# Fitting a minibinder to a MerR-family regulator

How can a small protein cover an oily patch while accommodating the charges around it? That is the problem at this site on a putative bacterial transcriptional regulator of the MerR family, where phenylalanine, leucine and methionine lie beside lysine, arginine and glutamate.

Target sequence: MRLSSDEYMQISDLAKALHITTRTIRLYEQMGLVEPPKRTEGGIRVYENSDIKRFKFVLKLKALGLSLQEMKELAELYTREQLPEKIMPRLIELLDSHLNNIRKRTAQLQSLEKDIAEYKQKILDYYNLSS

Starting binder, 70 residues: SEEEELELIYRSIDAIAVFIADLVGESEAERFRRIYRRLRERGASIEEFRRLAQSMFRYMTGDGEEEAFQ

Predicted starting complex, target first:
Amino acid sequence: MRLSSDEYMQISDLAKALHITTRTIRLYEQMGLVEPPKRTEGGIRVYENSDIKRFKFVLKLKALGLSLQEMKELAELYTREQLPEKIMPRLIELLDSHLNNIRKRTAQLQSLEKDIAEYKQKILDYYNLSS
Amino acid sequence: SEEEELELIYRSIDAIAVFIADLVGESEAERFRRIYRRLRERGASIEEFRRLAQSMFRYMTGDGEEEAFQ
């Protein structure tokens, strides 16, 4: 398939499409979370539809709570192994860890909500007795 | 063991299909799931399942878009 300059995106177009900053795009490239972009003969970064898919995957991992370091670990694993049966189990382990942490924090917040509601009711009951 | 490795590949295919459904669309995920089901029904080899997982992963990350033409 032939690609013209009108079919390539520049970094600002990509940032707009993904709803992130150009600084974030450059950071992810610098950290090795995505491969370096293709460049024009003039040195201008250009991006294709495949780059959108790559960034969408990385952004989804971030949205699921993975740290930049965890995402870097997965990117390095992908580069080294290129085997989904090595990458996906590790990703699932990381998601399980974050899910367990969220469940623990949710239980703590639910306990606090109950304590606040009970204490508020004690204060309200006192007002009724005092009135 | 080969049984443990195959189970990891099966789970990987399932997981990648979830990502494809979310990031691309349910119809694309279902196309891959149909291929997966056919391989299961035929008693396909571990290498065939590994190739499917690799194809799905590359499709998800944008590394192998030619296979999306099928």

No binding has been measured; all structures and outcomes here are computed predictions.

The binder meets the target through helix 1, helix 3 and the loop that follows. Each variant edits the best binder so far, called the parent sequence, and replaces it only if predicted to be better.

## 1. I9K/F19N

Q: In helix 1, Ile9 touches target Glu85, and Phe19 nestles among target Phe57, Lys60, Leu61, Leu64, Met88 and Leu91. Would you expect I9K/F19N to help the binder engage?

A: No, it should greatly hinder engagement. The variant has no reliable predicted placement. Small, polar asparagine probably cannot replace a ring in such oily surroundings, although Lys9 may contribute.

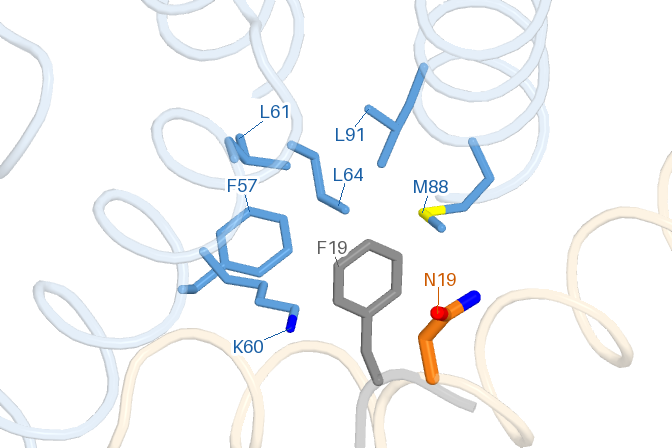
F19N laid onto the parent's pose, with the old side chain gray, the new one orange, and target residues including Phe57, Met88 and Leu91 blue. These views use one predicted model apiece and draw its polar contacts as dashes; a bond that most other predictions lack is treated as absent in the text.

## 2. S12I/A15F

Q: In helix 1, Ser12 hydrogen-bonds to the backbone of target Pro84, while Ala15 grazes target Met88. If S12I/A15F were the only difference from the parent sequence, would binding remain the same?

A: No, predicted binding decreases. Ile12 touches target Pro84, Glu85 and Met88 without the hydrogen bond. Phe15 reaches target Ile92, but binder Phe19 loses target Leu61 and Leu64, suggesting that added bulk shifts the helix.

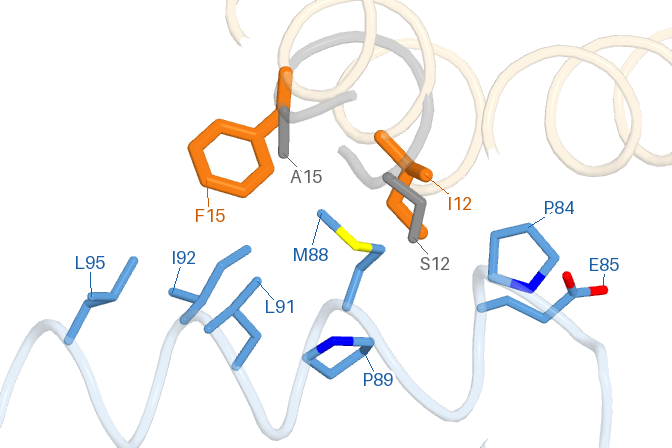
S12I/A15F beside target Pro84, Glu85, Met88 and Ile92.

## 3. M60L/T61I

Q: Met60 and Thr61, in helix 3, both rest against target Phe57. Does M60L/T61I affect binding?

A: It seems to: predicted binding improves, and this becomes the parent sequence. Both positions keep that contact, while Ile61 adds packing against target Arg54 and Tyr78 and a backbone hydrogen bond to that arginine. The Phe57 residues of binder and target also meet. Fuller nonpolar packing is the likely reason, though neither edit is tested alone.

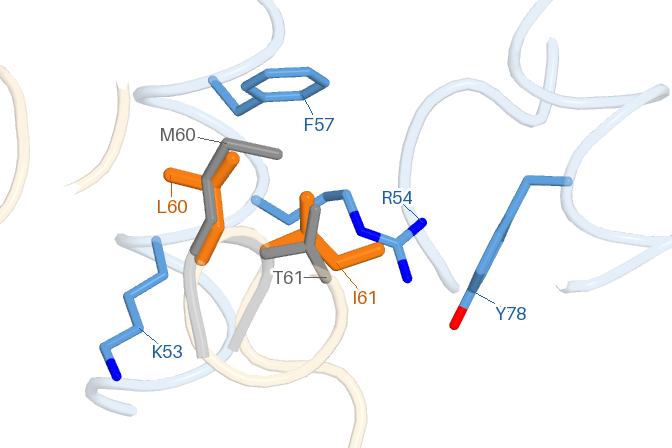
M60L/T61I with target Lys53, Arg54, Phe57 and Tyr78.

## 4. A17L/V24H/F49M

Q: Ala17 and Val24 in helix 1 and Phe49 in helix 3 make no lasting target contact. Would you expect A17L/V24H/F49M to help?

A: Yes, it should help, and these edits join the parent sequence. His24 now touches target Lys53, while binder Tyr59 loses its backbone hydrogen bond to that lysine. Leu17 and Met49 stay off the interface and might adjust the binder's own packing. The contacts do not settle which edit matters.

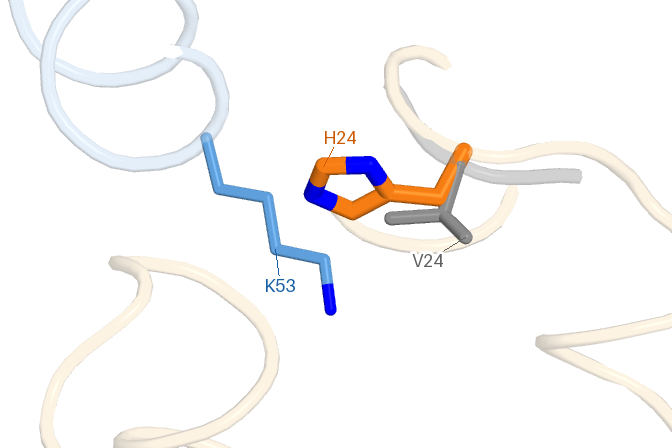
V24H beside target Lys53.

## 5. S12F/Y59D/G62T

Q: Ser12 hydrogen-bonds to target Pro84, helix 3's Tyr59 leans on target Lys53, and the loop's Gly62 skims target Ser50, Lys53 and Arg54. With S12F/Y59D/G62T, would binding remain the same?

A: No, predicted binding falls sharply, and no dependable bound arrangement emerges. Phenylalanine lacks serine's hydroxyl and may crowd its site, but losing the tyrosine ring or glycine's flexibility could also matter.

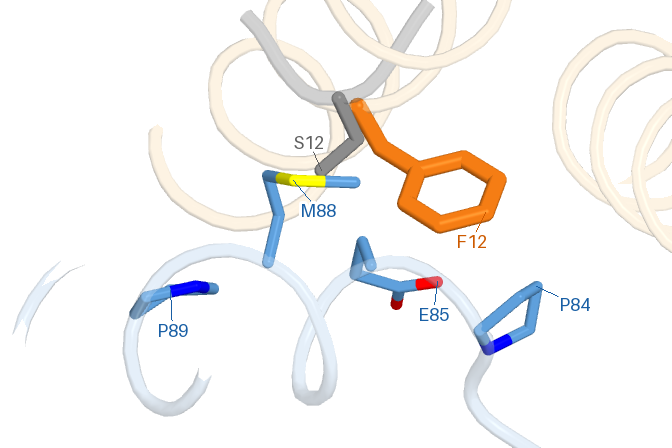
S12F with target Pro84, Glu85, Met88 and Pro89.

## 6. D22G/F57L/I61F

Q: Helix 1's Asp22 forms a salt bridge with target Lys60. In helix 3, binder Phe57 contacts target Phe57, Tyr78, Pro84, Ile87 and Met88, and Ile61 contacts target Arg54, Phe57 and Tyr78. Does D22G/F57L/I61F affect binding?

A: It seems to: modelled binding weakens greatly. Gly22 loses the salt bridge, and Leu57 reaches only target Tyr78, Gln82 and Pro84. Phe61 keeps isoleucine's partners, so the other edits look the likelier causes.

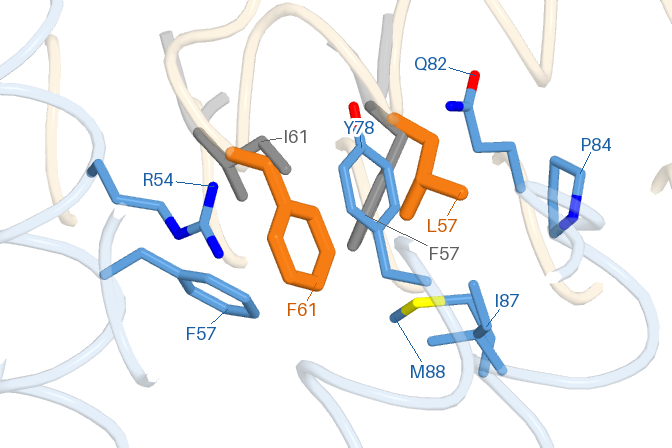
F57L/I61F among target Arg54, Phe57, Tyr78, Gln82 and Pro84.

## 7. Q54E/I61M

Q: Helix 3's Gln54 hydrogen-bonds to the backbone of target Gln82, and Ile61 lies against target Arg54, Phe57 and Tyr78. Would you expect Q54E/I61M to help?

A: No, it should hinder engagement. Glu54, lacking glutamine's donor group, loses that bond. Met61 keeps its neighbours and makes a backbone hydrogen bond to target Arg54, but the Phe57 rings of binder and target separate. Either loss could explain the decline.

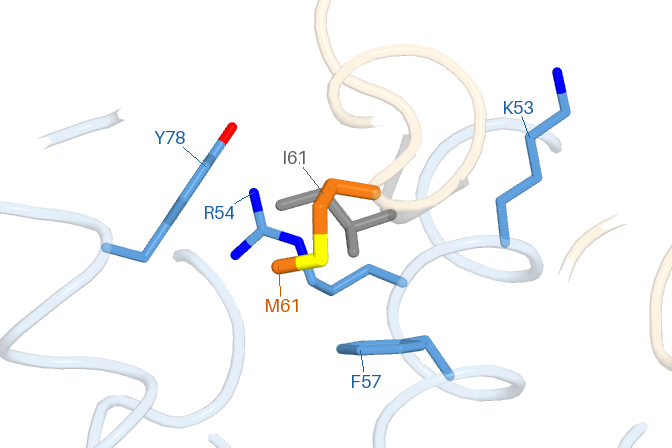
I61M with target Lys53, Arg54, Phe57 and Tyr78.

## 8. Y10N/S12A/D63E

Q: Helix 1's Tyr10 has no regular target partner, Ser12 hydrogen-bonds to target Pro84, and the loop's Asp63 hydrogen-bonds to target Tyr78 near target Glu35. With Y10N/S12A/D63E, would binding remain the same?

A: No, it is predicted to decrease. Glu63 adds a salt bridge to target Arg54, but Ala12 loses the hydrogen bond and binder Phe19 loses target Leu64. Serine may offer more than small size, although the other edits cloud that inference.

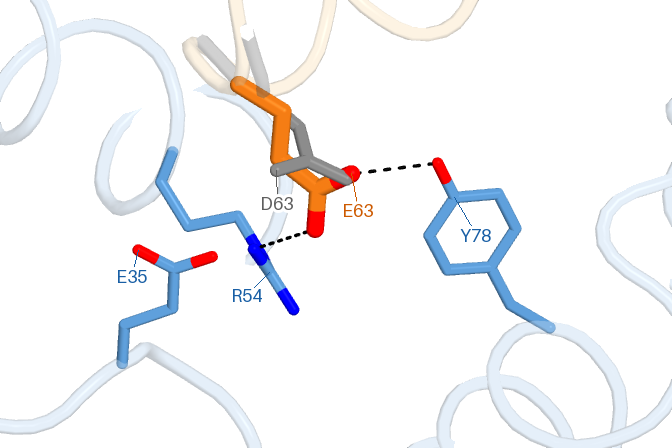
D63E with target Glu35, Arg54 and Tyr78.

## 9. Q54H/F57V

Q: Gln54 hydrogen-bonds to target Gln82, while binder Phe57 spans target Phe57, Tyr78, Pro84, Ile87 and Met88. Does Q54H/F57V affect binding?

A: It seems to: computed binding weakens. His54 touches target Gln82 without the bond, and Val57 retains only target Tyr78. Valine is probably too short to fill the ring's space.

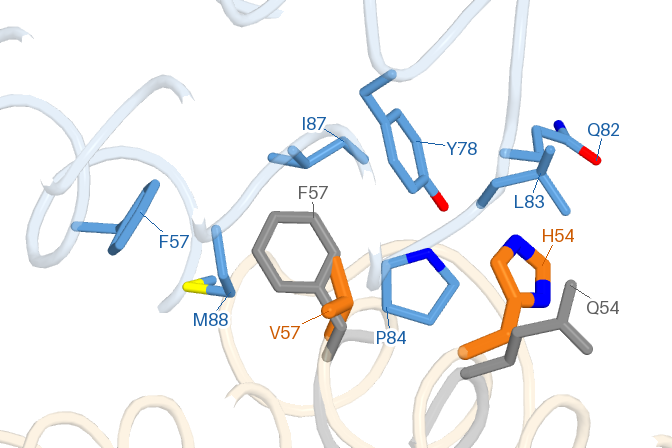
Q54H/F57V among target Tyr78, Gln82, Pro84, Ile87 and Met88.

## 10. L8F/I16W/L60W

Q: In helix 1, Leu8 brushes target Glu85 and Pro89, and Ile16 touches target Met88; helix 3's Leu60 meets target Phe57. Would you expect L8F/I16W/L60W to help?

A: No, it should severely hinder engagement. The prediction finds no convincing complex, so new contacts are unknown. The large rings may overfill spaces that suit leucine and isoleucine.

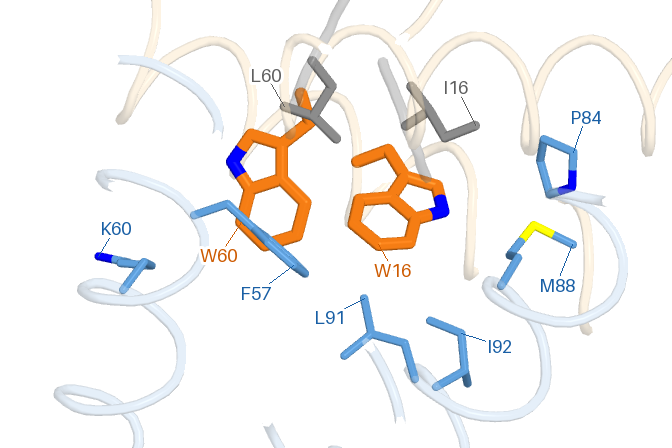
I16W/L60W with target Phe57, Lys60, Met88 and Leu91.

## 11. S12Q/D22E/D63Y

Q: Binder Ser12, Asp22 and Asp63 make polar links to target Pro84, Lys60 and Tyr78, respectively. With S12Q/D22E/D63Y, would binding remain the same?

A: No, modelled binding decreases. Glu22 preserves the salt bridge, and Tyr63 hydrogen-bonds to target Glu35 in place of Tyr78. Gln12 touches only target Glu85, while binder Phe19 loses target Leu61 and Leu64. Poorer seating of helix 1 may outweigh the new loop contacts.

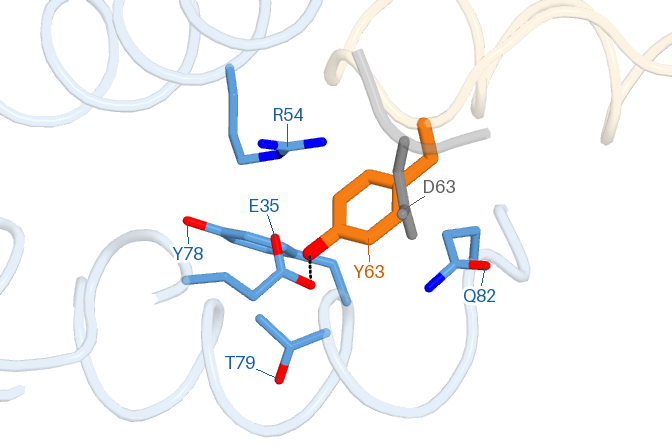
D63Y with target Glu35, Arg54, Tyr78 and Gln82.

## 12. A15M/R58L

Q: Ala15 lies just within reach of target Met88 and Ile92, and helix 3's Arg58 grazes target Tyr78. Does A15M/R58L affect binding?

A: It seems to: predicted binding weakens greatly. Both new side chains settle against those neighbours, yet binder Ser12 loses its hydrogen bond, binder Phe19 loses target Leu64, and the two chains' Phe57 rings part. Local gains apparently disturb the wider fit.

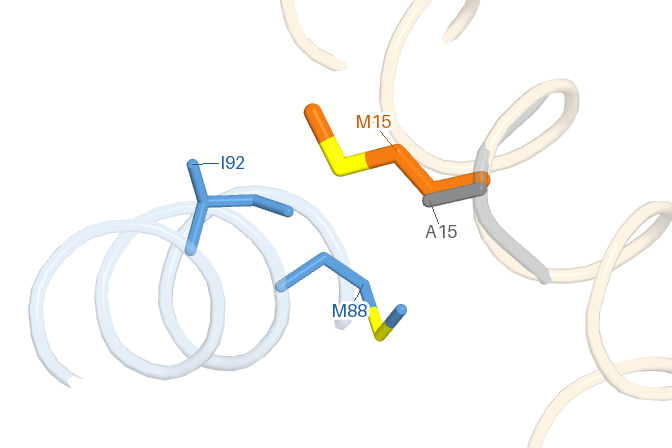
A15M beside target Met88 and Ile92.

## 13. I9H/D22W

Q: Ile9 rests on target Glu85, and Asp22 pairs with target Lys60. Would you expect I9H/D22W to help?

A: No, it should strongly hinder engagement. His9 keeps its partner, while Trp22 trades the salt bridge for packing against target Lys60 and Leu64. Binder Arg50 loses its salt bridge to target Glu85, and binder Ser12 its hydrogen bond. Extra surface probably cannot repay these polar losses.

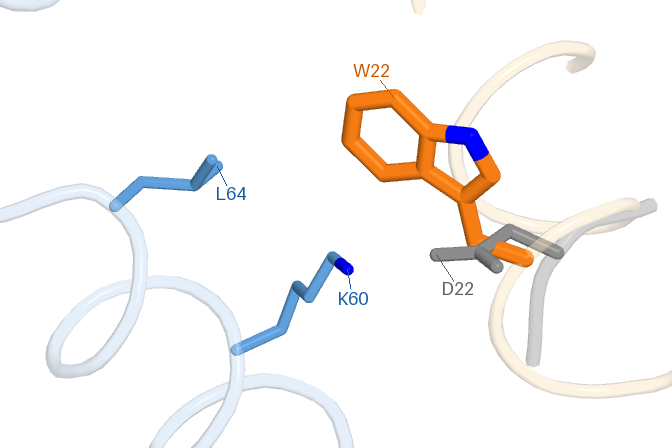
D22W beside target Lys60 and Leu64.

## 14. I9Y/D63W

Q: Ile9 contacts target Glu85, and Asp63 hydrogen-bonds to target Tyr78 close to the like charge of target Glu35. With I9Y/D63W, would binding remain the same?

A: No, it is expected to decrease. Trp63 touches target Glu35 and Gln82, removing the repulsion but also the hydrogen bond. Tyr9 still meets target Glu85, whose salt bridge with binder Arg50 disappears. As this also happens with His9, a ring here may disrupt the pair.

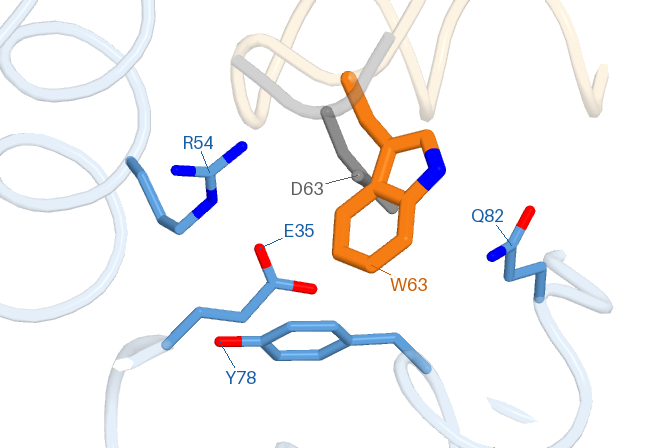
D63W with target Glu35, Arg54, Tyr78 and Gln82.

## 15. I9V/Y59M/I61L

Q: Ile9 touches target Glu85, Tyr59 meets target Lys53, and Ile61 adjoins target Arg54, Phe57 and Tyr78. Does I9V/Y59M/I61L affect binding?

A: It seems to: computed binding weakens. Binder Val9 and Leu61 keep those partners, but Met59 hardly reaches its lysine. The Phe57 rings separate, as with Met61, hinting that isoleucine's shape supports neighbouring contacts.

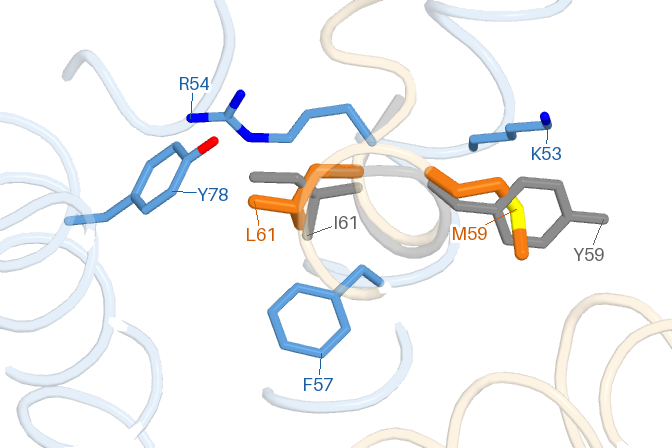
Y59M/I61L with target Lys53, Arg54, Phe57 and Tyr78.

## 16. F19M/I61E

Q: Phe19 covers the oily patch around target Leu61 and Met88, while Ile61 sits against target Arg54, Phe57 and Tyr78. Would you expect F19M/I61E to help?

A: No, it should greatly hinder engagement. Met19 retains only target Phe57 and Leu91. Glu61 hydrogen-bonds to target Tyr78 but loses target Arg54. Thinner packing and a charge in nonpolar surroundings are both plausible causes.

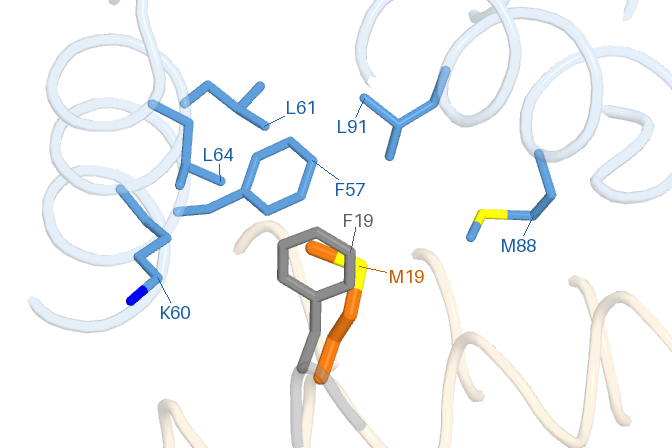
F19M among target Phe57, Lys60, Leu61, Leu64, Met88 and Leu91.

## What this target wants

The best design is variant 4, carrying A17L/V24H/F49M/M60L/T61I. It is predicted to bind far better than the start, with a confidently modelled interface.

Final sequence: SEEEELELIYRSIDAILVFIADLHGESEAERFRRIYRRLRERGASIEEMRRLAQSMFRYLIGDGEEEAFQ

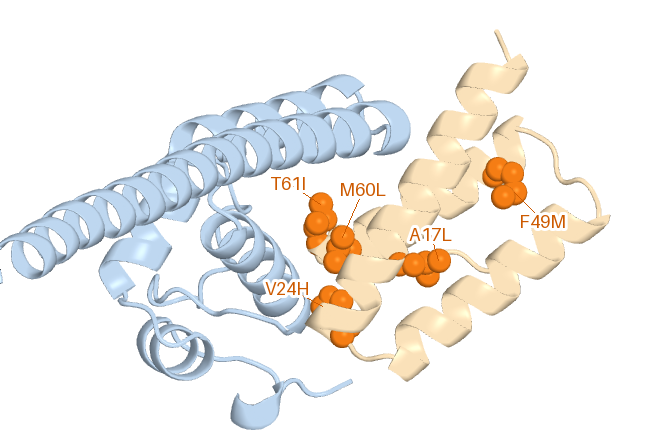
The final complex, with the target pale blue, the binder pale orange, and side chains that differ from the start as orange spheres.

The predictions favor a nonpolar centre built on binder Phe19 and Phe57, whose rings both reach target Phe57 and Met88. Aliphatic side chains support them at binder positions 16, 23, 60 and 61, with leucine at 60 and isoleucine at 61 the preferred pair among those tried.

Around that centre, they favor specific polar partners: binder Ser12 and Gln54 donating hydrogen bonds to the target backbone, an acid at 22 facing target Lys60, Arg50 facing target Glu85, and Asp63 bonding to target Tyr78. Binder Ile9 also rests on target Glu85, and binder His24 and Tyr59 on target Lys53.

They disfavor shrinking either central ring, replacing Ser12, putting charge at 61, and adding bulk at binder positions 9, 15, 16 or 63. Because every variant combines edits, these preferences are inferences. Overall, the predictions favor added packing that leaves the central rings seated and their polar neighbours engaged.